# A minibinder against a LytR/AlgR family response regulator

The target is a LytR/AlgR family response regulator transcription factor from Spirosomataceae.

Target sequence: MKTNSSKCCSRSLSLSKAKGFVHLGGRLHENPENISLLKADINYTHIYFTDGSHKLVATTLGILEKRLPKNFFRVNRSTVVSLKNIRPSENEDQIFGEKGGAIRISRRRKEAFKMQYQKFKQA

Starting minibinder: MHLSKKEVRFFKRLMSRVQQENPGKSAKEVAKIALKRYFNDDPRLQRKFLRMYREHYGAEEEQ

Structure prediction before any mutation:
């Protein structure tokens, strides 16, 4: 069967390389590359984007964490960060976000964060 | 629907933030800006915010 060229070079394969948008809540769908930080506030989640904009959704942080790709890491009960958008700190208990604010890493997540961040840097 | 005290505080905080960014605008204009900025994509949050607005800001401009 010569008609099957389903190797990696089909047009369908090109489309499958595109990162899917993530449903954040309501009508909001977004490319996760545009998300810098998520922060829980009561039942709602603040979503901060890399362009400096900010949206609010009724979707909880726990649900959003499960929808996001592996380069997002939950550093404490209220905060998920994009590993692309943080800077290390001299203090191992914290990191800095894009806006420069200190973000604490909970004690139980510290070792997992170090391992995941190292993997992210080496990729 | 019922709004908890925490939800009322949350939405009032958002109103205050938008008011500070828009001095001289009425509470009604501020609420319209907040709806467009924060809640345009989430109808459930829109309804909750509008409920808070009517209950706590609506006495002057009723209906």
């Amino acid at each position: 069967m010569k008609t099957n060229s389903s190797k990696c070079c089909s047009r369908s394969l090109s489309l499958s390389k595109a990162k899917g948008f993530v449903h954040l809540g309501g009508r909001l769908h977004e490319n996760p590359e545009n998300i810098s930080l998520l922060k829980a506030d009561i039942n709602y989640t603040h979503i901060y984007f890399t362009d400096g904009s900010h949206k609010l959704v009724a979707t909880t942080l726990g649900i959003l964490e499960k929808r996001l790709p592996k380069n997002f890491f939950r550093v404490n009960r209220s905060t998920v960060v994009s590993l692309k958008n943080i800077r290390p700190s001299e203090n191992e208990d914290q990191i800095f976000g894009e806006k420069g604010g200190a973000i604490r890493i909970s004690r139980r997540r510290k070792e997992a964060f170090k391992m995941q961040y190292q993997k992210f840097k080496q990729a | 629907m019922h709004l908890s005290k925490k939800e009322v505080r949350f939405f009032k905080r958002l109103m205050s933030r938008v008011q500070q960014e828009n001095p001289g605008k009425s509470a009604k204009e501020v609420a319209k800006i907040a709806l467009k900025r924060y809640f345009n994509d989430d109808p459930r949050l829109q309804r909750k915010f509008l409920r808070m607005y009517r209950e706590h800001y609506g006495a002057e401009e009723e209906q």

All structures and outcomes here are computed rather than measured, with each effect taken from a comparison of predicted interface scores.

## Helix 1 and the surface around target Y44

Trial 1 makes two replacements in the binder's first helix, F10→W and R13→F, and scores far below the starting design, which remains the template. In the template, F10 lies against target D41, I42, Y44, H46 and L56, while R13 forms a salt bridge with target D41. The variant has no reliable pose. Crowding by tryptophan, loss of the charge pair, or both could be responsible.

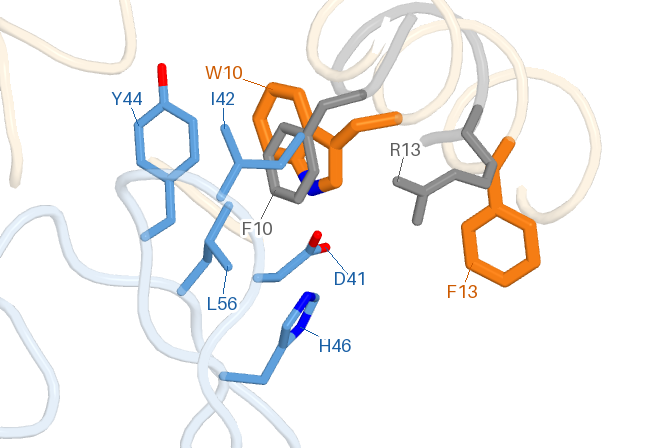
F10→W and R13→F beside target D41, I42, Y44, H46 and L56, with old side chains gray, new ones orange and target residues blue. In every panel, a dashed line is a polar contact in that particular model; the discussion ignores those that don't recur across predictions.

Trial 2 pairs R37→L in helix 2 with L45→Q in helix 3, and predicted affinity decreases sharply. Binder R37 only grazes target H54 and K55, whereas L45 rests on target Y44, L56 and V57. A polar amide may suit that hydrophobic patch poorly, but the variant cannot be placed with confidence and the two effects cannot be separated.

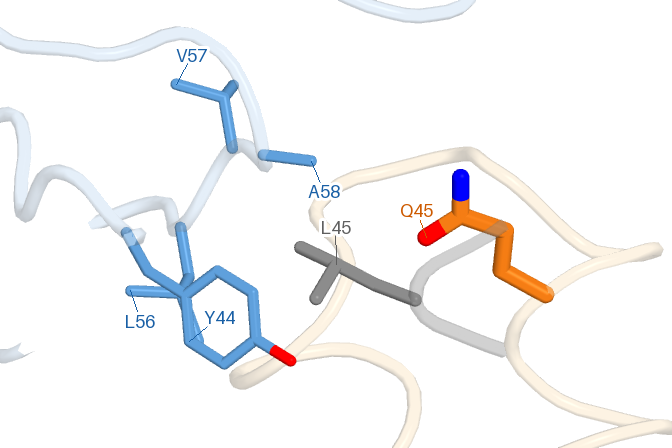
L45→Q laid onto the template's pose, near target Y44, L56, V57 and A58.

Trial 3, E7→K with F10→W, is far inferior by the score. Binder E7 packs against target Y44 and hydrogen-bonds to it, and lysine cannot accept a hydrogen bond as a carboxylate does. The pose is again uncertain. Tryptophan at position 10 is common to this trial and trial 1, though neither tests it alone.

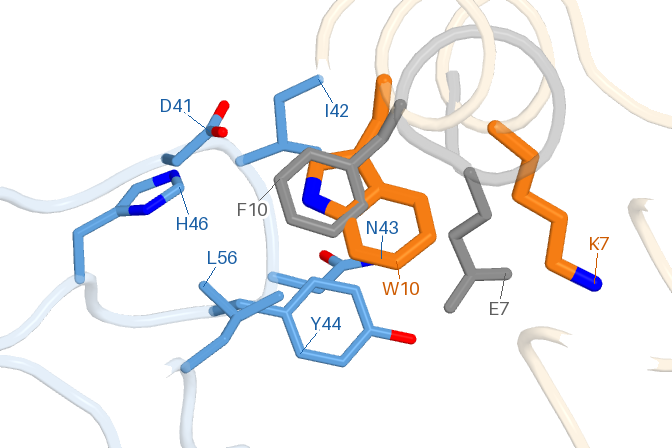
E7→K and F10→W with target D41, I42, N43, Y44, H46 and L56.

## The binder loop and its neighbouring helices

Trial 4 introduces N40→D and D41→E in the binder's loop and scores level with the template, so neither is kept. Binder E41 retains the backbone hydrogen bond to target R27 and the packing on L28, but gives up the salt bridge to target K55. D40 takes over that bridge while losing N40's hydrogen bond to R27, and binder R37 gains a backbone hydrogen bond to K55. The exchanges appear to balance.

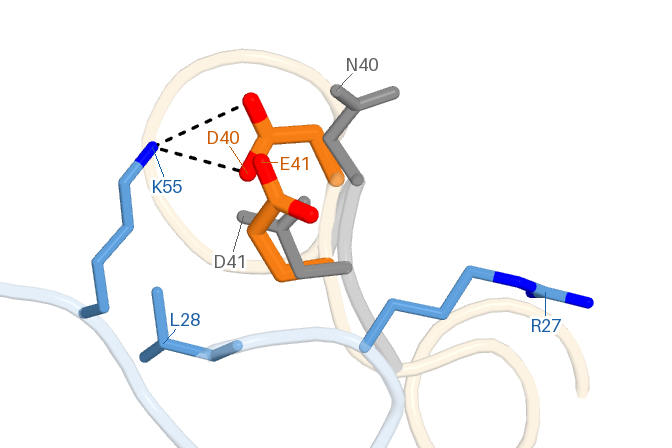
Binder N40→D and D41→E beside target R27, L28 and K55.

In trial 5, binder D41→W, predicted affinity decreases. The aspartate pairs its backbone with target R27, packs on R27 and L28, and forms the salt bridge with K55. Tryptophan removes the charge and adds considerable bulk, which may explain why no dependable pose emerges.

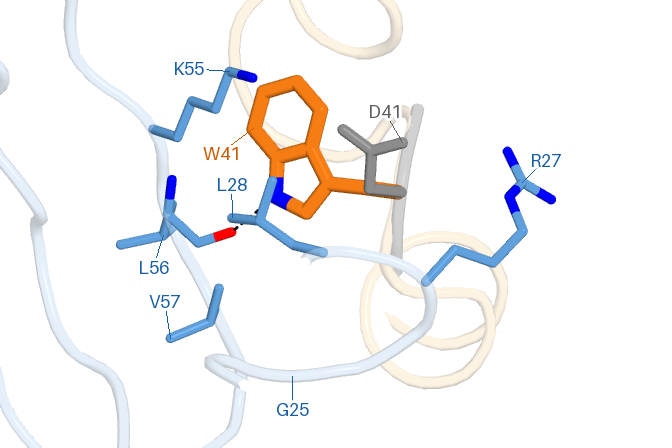
Binder D41→W among target G25, R27, L28, K55, L56 and V57.

Trial 6 combines E7→T and D42→K and scores far below the template. Binder E7 hydrogen-bonds to target Y44, and binder D42 to the backbone of target A58. Threonine may be too short for the first bond, and lysine replaces an acceptor with a donor at the second. With the pose unresolved, either could matter.

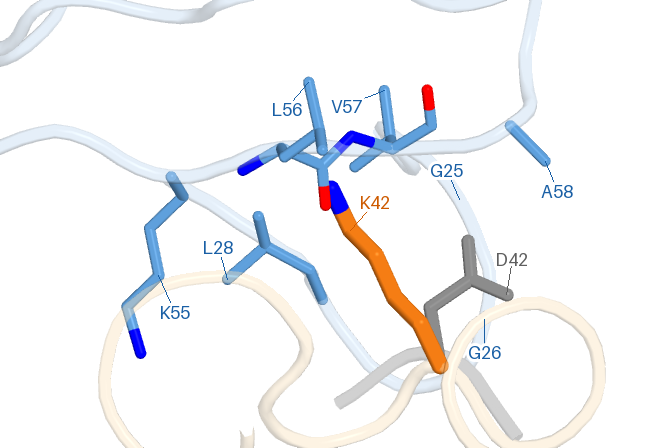
D42→K laid onto the template's pose, with target G25, G26, L28 and K55 to A58.

Trial 7 makes the single replacement F10→V in helix 1. It is superior by the score and becomes the template. Valine still touches target D41, I42 and Y44 but no longer reaches H46 or L56. Binder D42 also loses its bond to target A58, and L45 its contact with target L56. These losses do not explain the gain, although a smaller side chain may let the helix sit more comfortably.

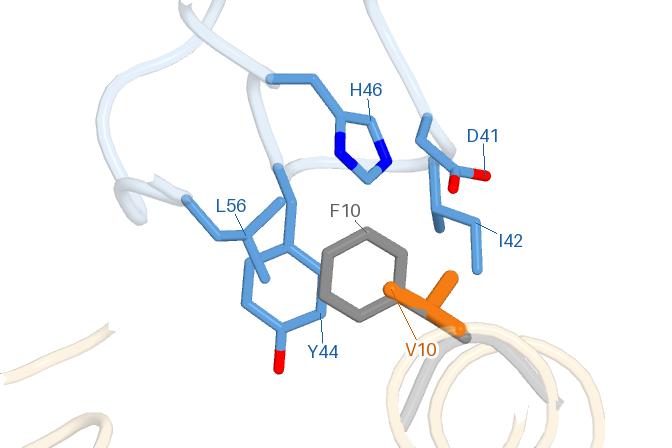
F10→V, with the old binder laid onto the new pose, near target D41, I42, Y44, H46 and L56.

With E7→V and V10→N in trial 8, predicted affinity decreases greatly. Valine cannot supply E7's hydrogen bond to target Y44, and asparagine puts a polar group where V10 meets target I42 and Y44. No trustworthy pose is available to show which matters more.

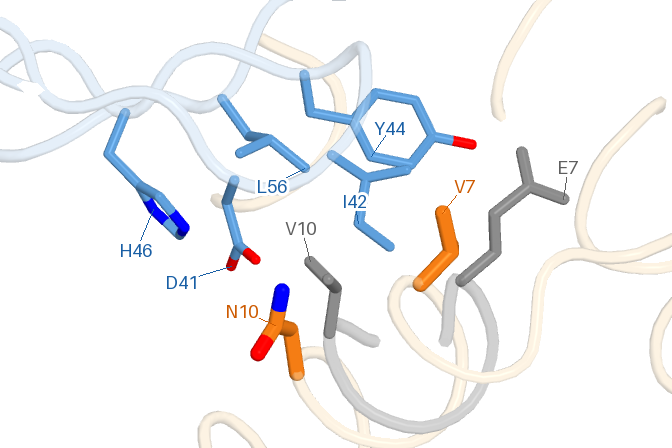
E7→V and V10→N laid onto the template's pose, beside target D41, I42, Y44, H46 and L56.

Trial 9, R37→N, is far inferior by the score and leaves the pose in doubt. In this template, binder R37 makes a backbone hydrogen bond to target K55, which asparagine could in principle preserve. The contacts therefore offer little explanation. Asparagine favors helices less than arginine and might unsettle the end of helix 2.

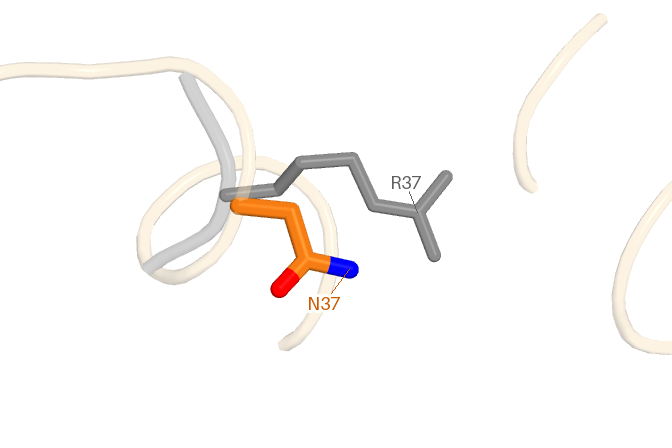
R37→N laid onto the template's pose, with no target residue near enough to be drawn.

Trial 10 applies V10→F and P43→Q, and the variant scores well below the template, with no clear placement. The first replacement restores the ring removed in trial 7, and the second takes away a proline that begins helix 3 and rests on target R27. Phenylalanine allows a pose in the starting design, so losing the proline plausibly contributes.

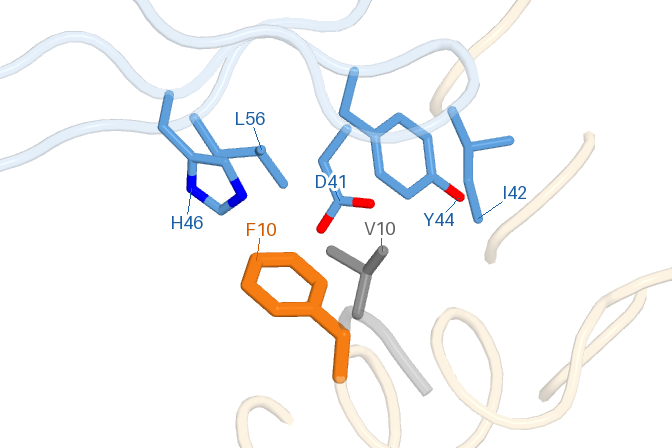
V10→F beside target D41, I42, Y44, H46 and L56.

## Helix 3 and the contacts flanking it

Trial 11 tries K48→F in helix 3, and predicted affinity decreases steeply. Binder K48 hydrogen-bonds to target Y44 in the starting design but only brushes it in this template. So slight a contact does not account for the loss of a reliable pose, though a rigid ring may fit badly where a flexible lysine can turn toward solvent.

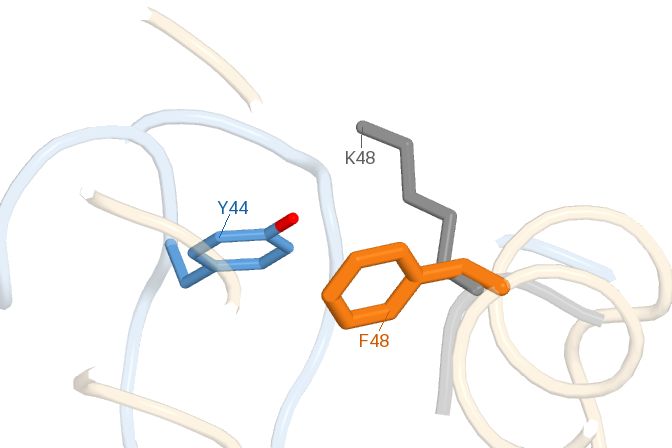
K48→F next to target Y44.

Trial 12 joins K6→R with L45→V. It is far superior by the score, and both replacements enter the template. Binder R6 lies on target I42, as the lysine did. V45 keeps leucine's contacts with target Y44, V57 and A58 and adds L56. In the binder's loop, N40 regains a backbone hydrogen bond to target R27, D41 packs on K55 instead of R27, and D42 reaches G25, while V10 leaves target D41. The shorter valine may let helix 3 and the loop settle closer, but its effect is not isolated.

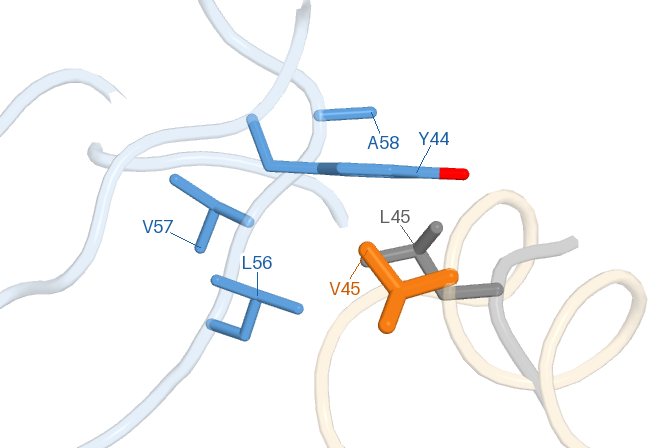
L45→V against target Y44, L56, V57 and A58.

Trial 13, binder D41→G, scores far below the new template. Glycine hardly meets the target, losing the backbone hydrogen bond to R27, the packing on L28 and K55, and the salt bridge. Its neighbours suffer too, as binder N40 loses its bond to target R27 and D42 its contact with G26. The aspartate seems to hold the loop in shape as well as supplying charge.

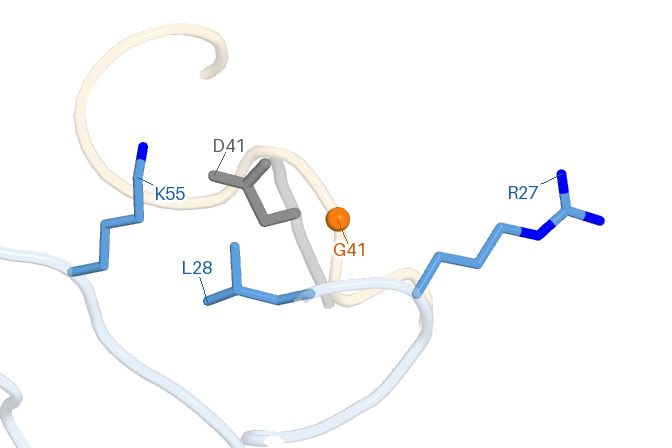
Binder D41→G near target R27, L28 and K55.

Trial 14 brings together V10→Y and R44→K and is much inferior by the score, without a credible pose. Binder V10 now touches only target I42, while binder R44 lies on target A58 and hydrogen-bonds to T59. Lysine keeps the charge but may miss that bond. Tyrosine fits the pattern of aromatic residues faring poorly at position 10, although the pair cannot be disentangled.

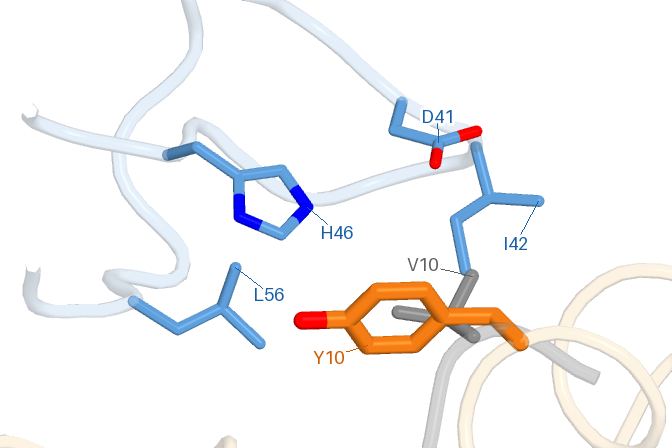
V10→Y with target D41, I42, H46 and L56.

## Helix 1 from target I42 to H54

In trial 15, E7→D, predicted affinity decreases by a wide margin. Aspartate still packs on target Y44 and hydrogen-bonds to it. Binder F11 gains a contact with target L56 and K48 a hydrogen bond to Y44, while binder R44 loses its bond to T59. These changes do not clearly explain so large a drop. The shorter acid may have to shift the binder to reach the tyrosine.

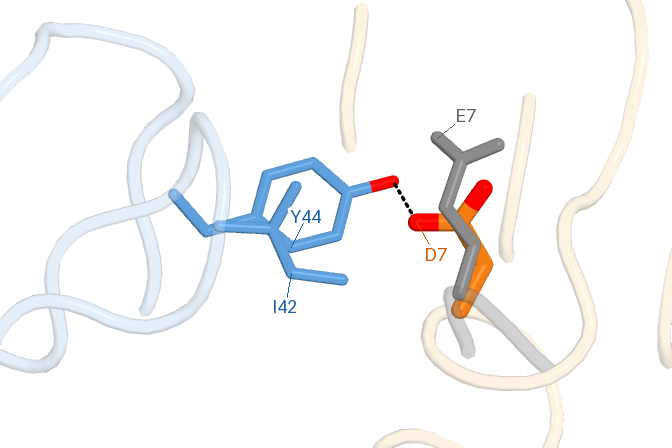
E7→D beside target I42 and Y44.

Trial 16, R6→Q, leaves predicted affinity about unchanged, and R6 stays. Glutamine rests on target I42 just as arginine does, so a positive charge appears unnecessary here. This also points indirectly to L45→V as the more important half of trial 12.

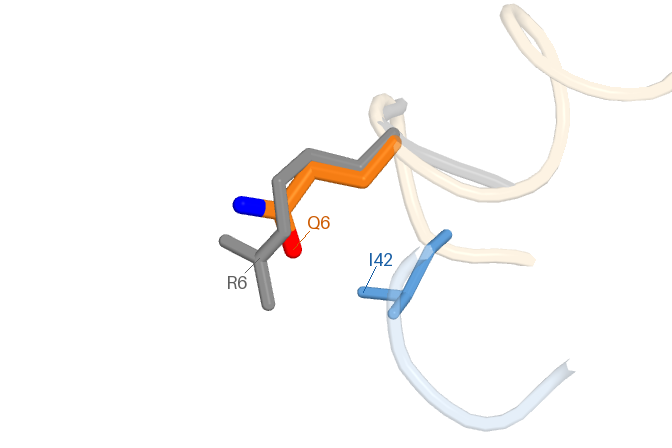
R6→Q against target I42.

Trial 17, R17→F, scores far below the template. Binder R17 hydrogen-bonds to target H54, a bond that phenylalanine's side chain cannot make. The variant has no convincing pose, which suggests that this polar contact helps position helix 1.

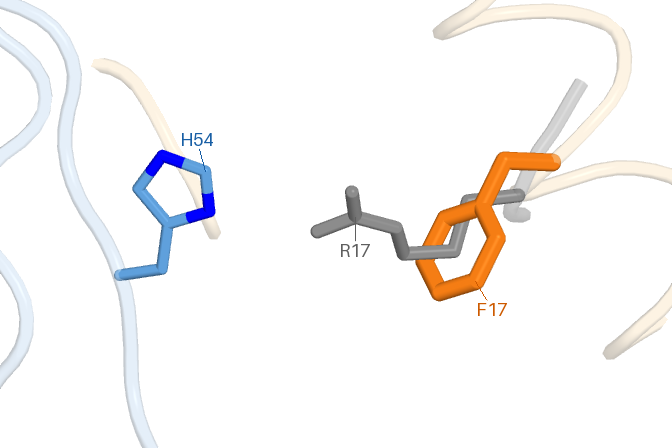
R17→F laid onto the template's pose, beside target H54.

Trial 18 combines R17→F with F39→V in helix 2 and is far inferior by the score. The binder adopts a different pose. F17 packs on target K55 in place of the hydrogen bond to H54. V39 leaves L56, where F39 rested, to pack on target A58 and pair its backbone with G26. Since R17→F is costly alone, this says little about valine at position 39.

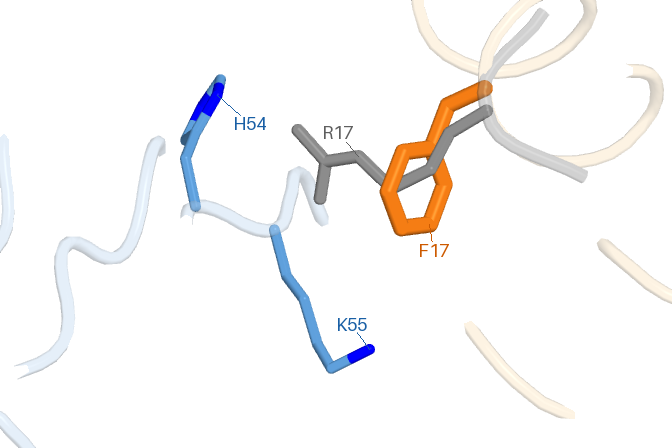
R17→F, with the old binder laid onto the new pose, near target H54 and K55.

Trial 19 makes V10→I and R44→Q and scores on a par with the template, which is retained. Isoleucine extends the contact with target I42 to D41 and Y44. Binder Q44 stays on target A58 but loses the bond to T59, while F11 leaves target Y44 and D42 leaves G25. Gains and losses may cancel, so neither replacement is shown to be neutral alone.

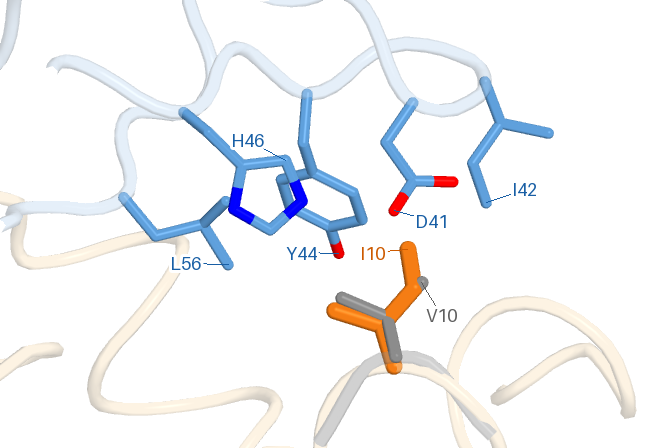
V10→I among target D41, I42, Y44, H46 and L56.

## What the target wants from a binder

The best design overall comes from trial 12 and carries K6→R, F10→V and L45→V. It scores far above the starting design, and its interface is predicted with confidence.

Final sequence: MHLSKREVRVFKRLMSRVQQENPGKSAKEVAKIALKRYFNDDPRVQRKFLRMYREHYGAEEEQ

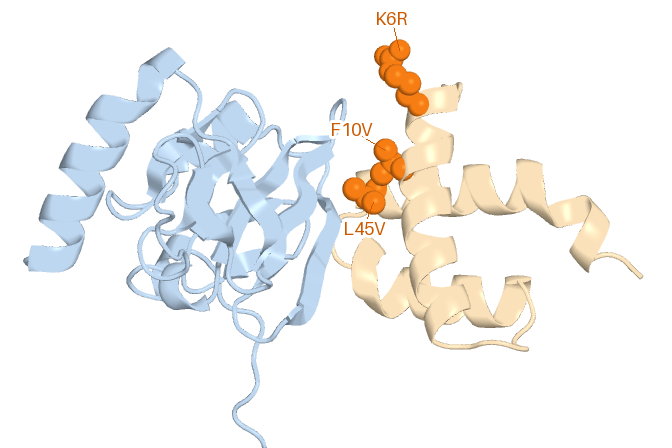
The final complex, with the target pale blue, the binder pale orange and side chains that differ from the start as orange spheres.

The predictions favor compact, branched hydrophobic side chains at two binder positions. At 10, facing target I42, valine is preferred to phenylalanine, and isoleucine appears tolerable. At 45, the best design has valine against target Y44 and L56 to A58. Binder F11 and F39 add packing on target Y44 and L56, respectively.

Around this core, the predictions favor specific polar partners: glutamate at binder position 7 for target Y44, arginine at 17 for target H54, and an acidic loop residue for target K55, best supported as aspartate at 41. Binder R37, Y38, N40 and D41 make backbone hydrogen bonds with target K55, L56 and R27, so the shape of this stretch probably matters. The polar contacts of binder R13, D42 and R44 are present in the best design but were never tested singly. Position 6 accepts arginine or glutamine.

The predictions argue against aromatic residues at binder positions 10, 17, 41 and 48, glycine at 41, asparagine at 37, and even the modest shortening of E7 to aspartate.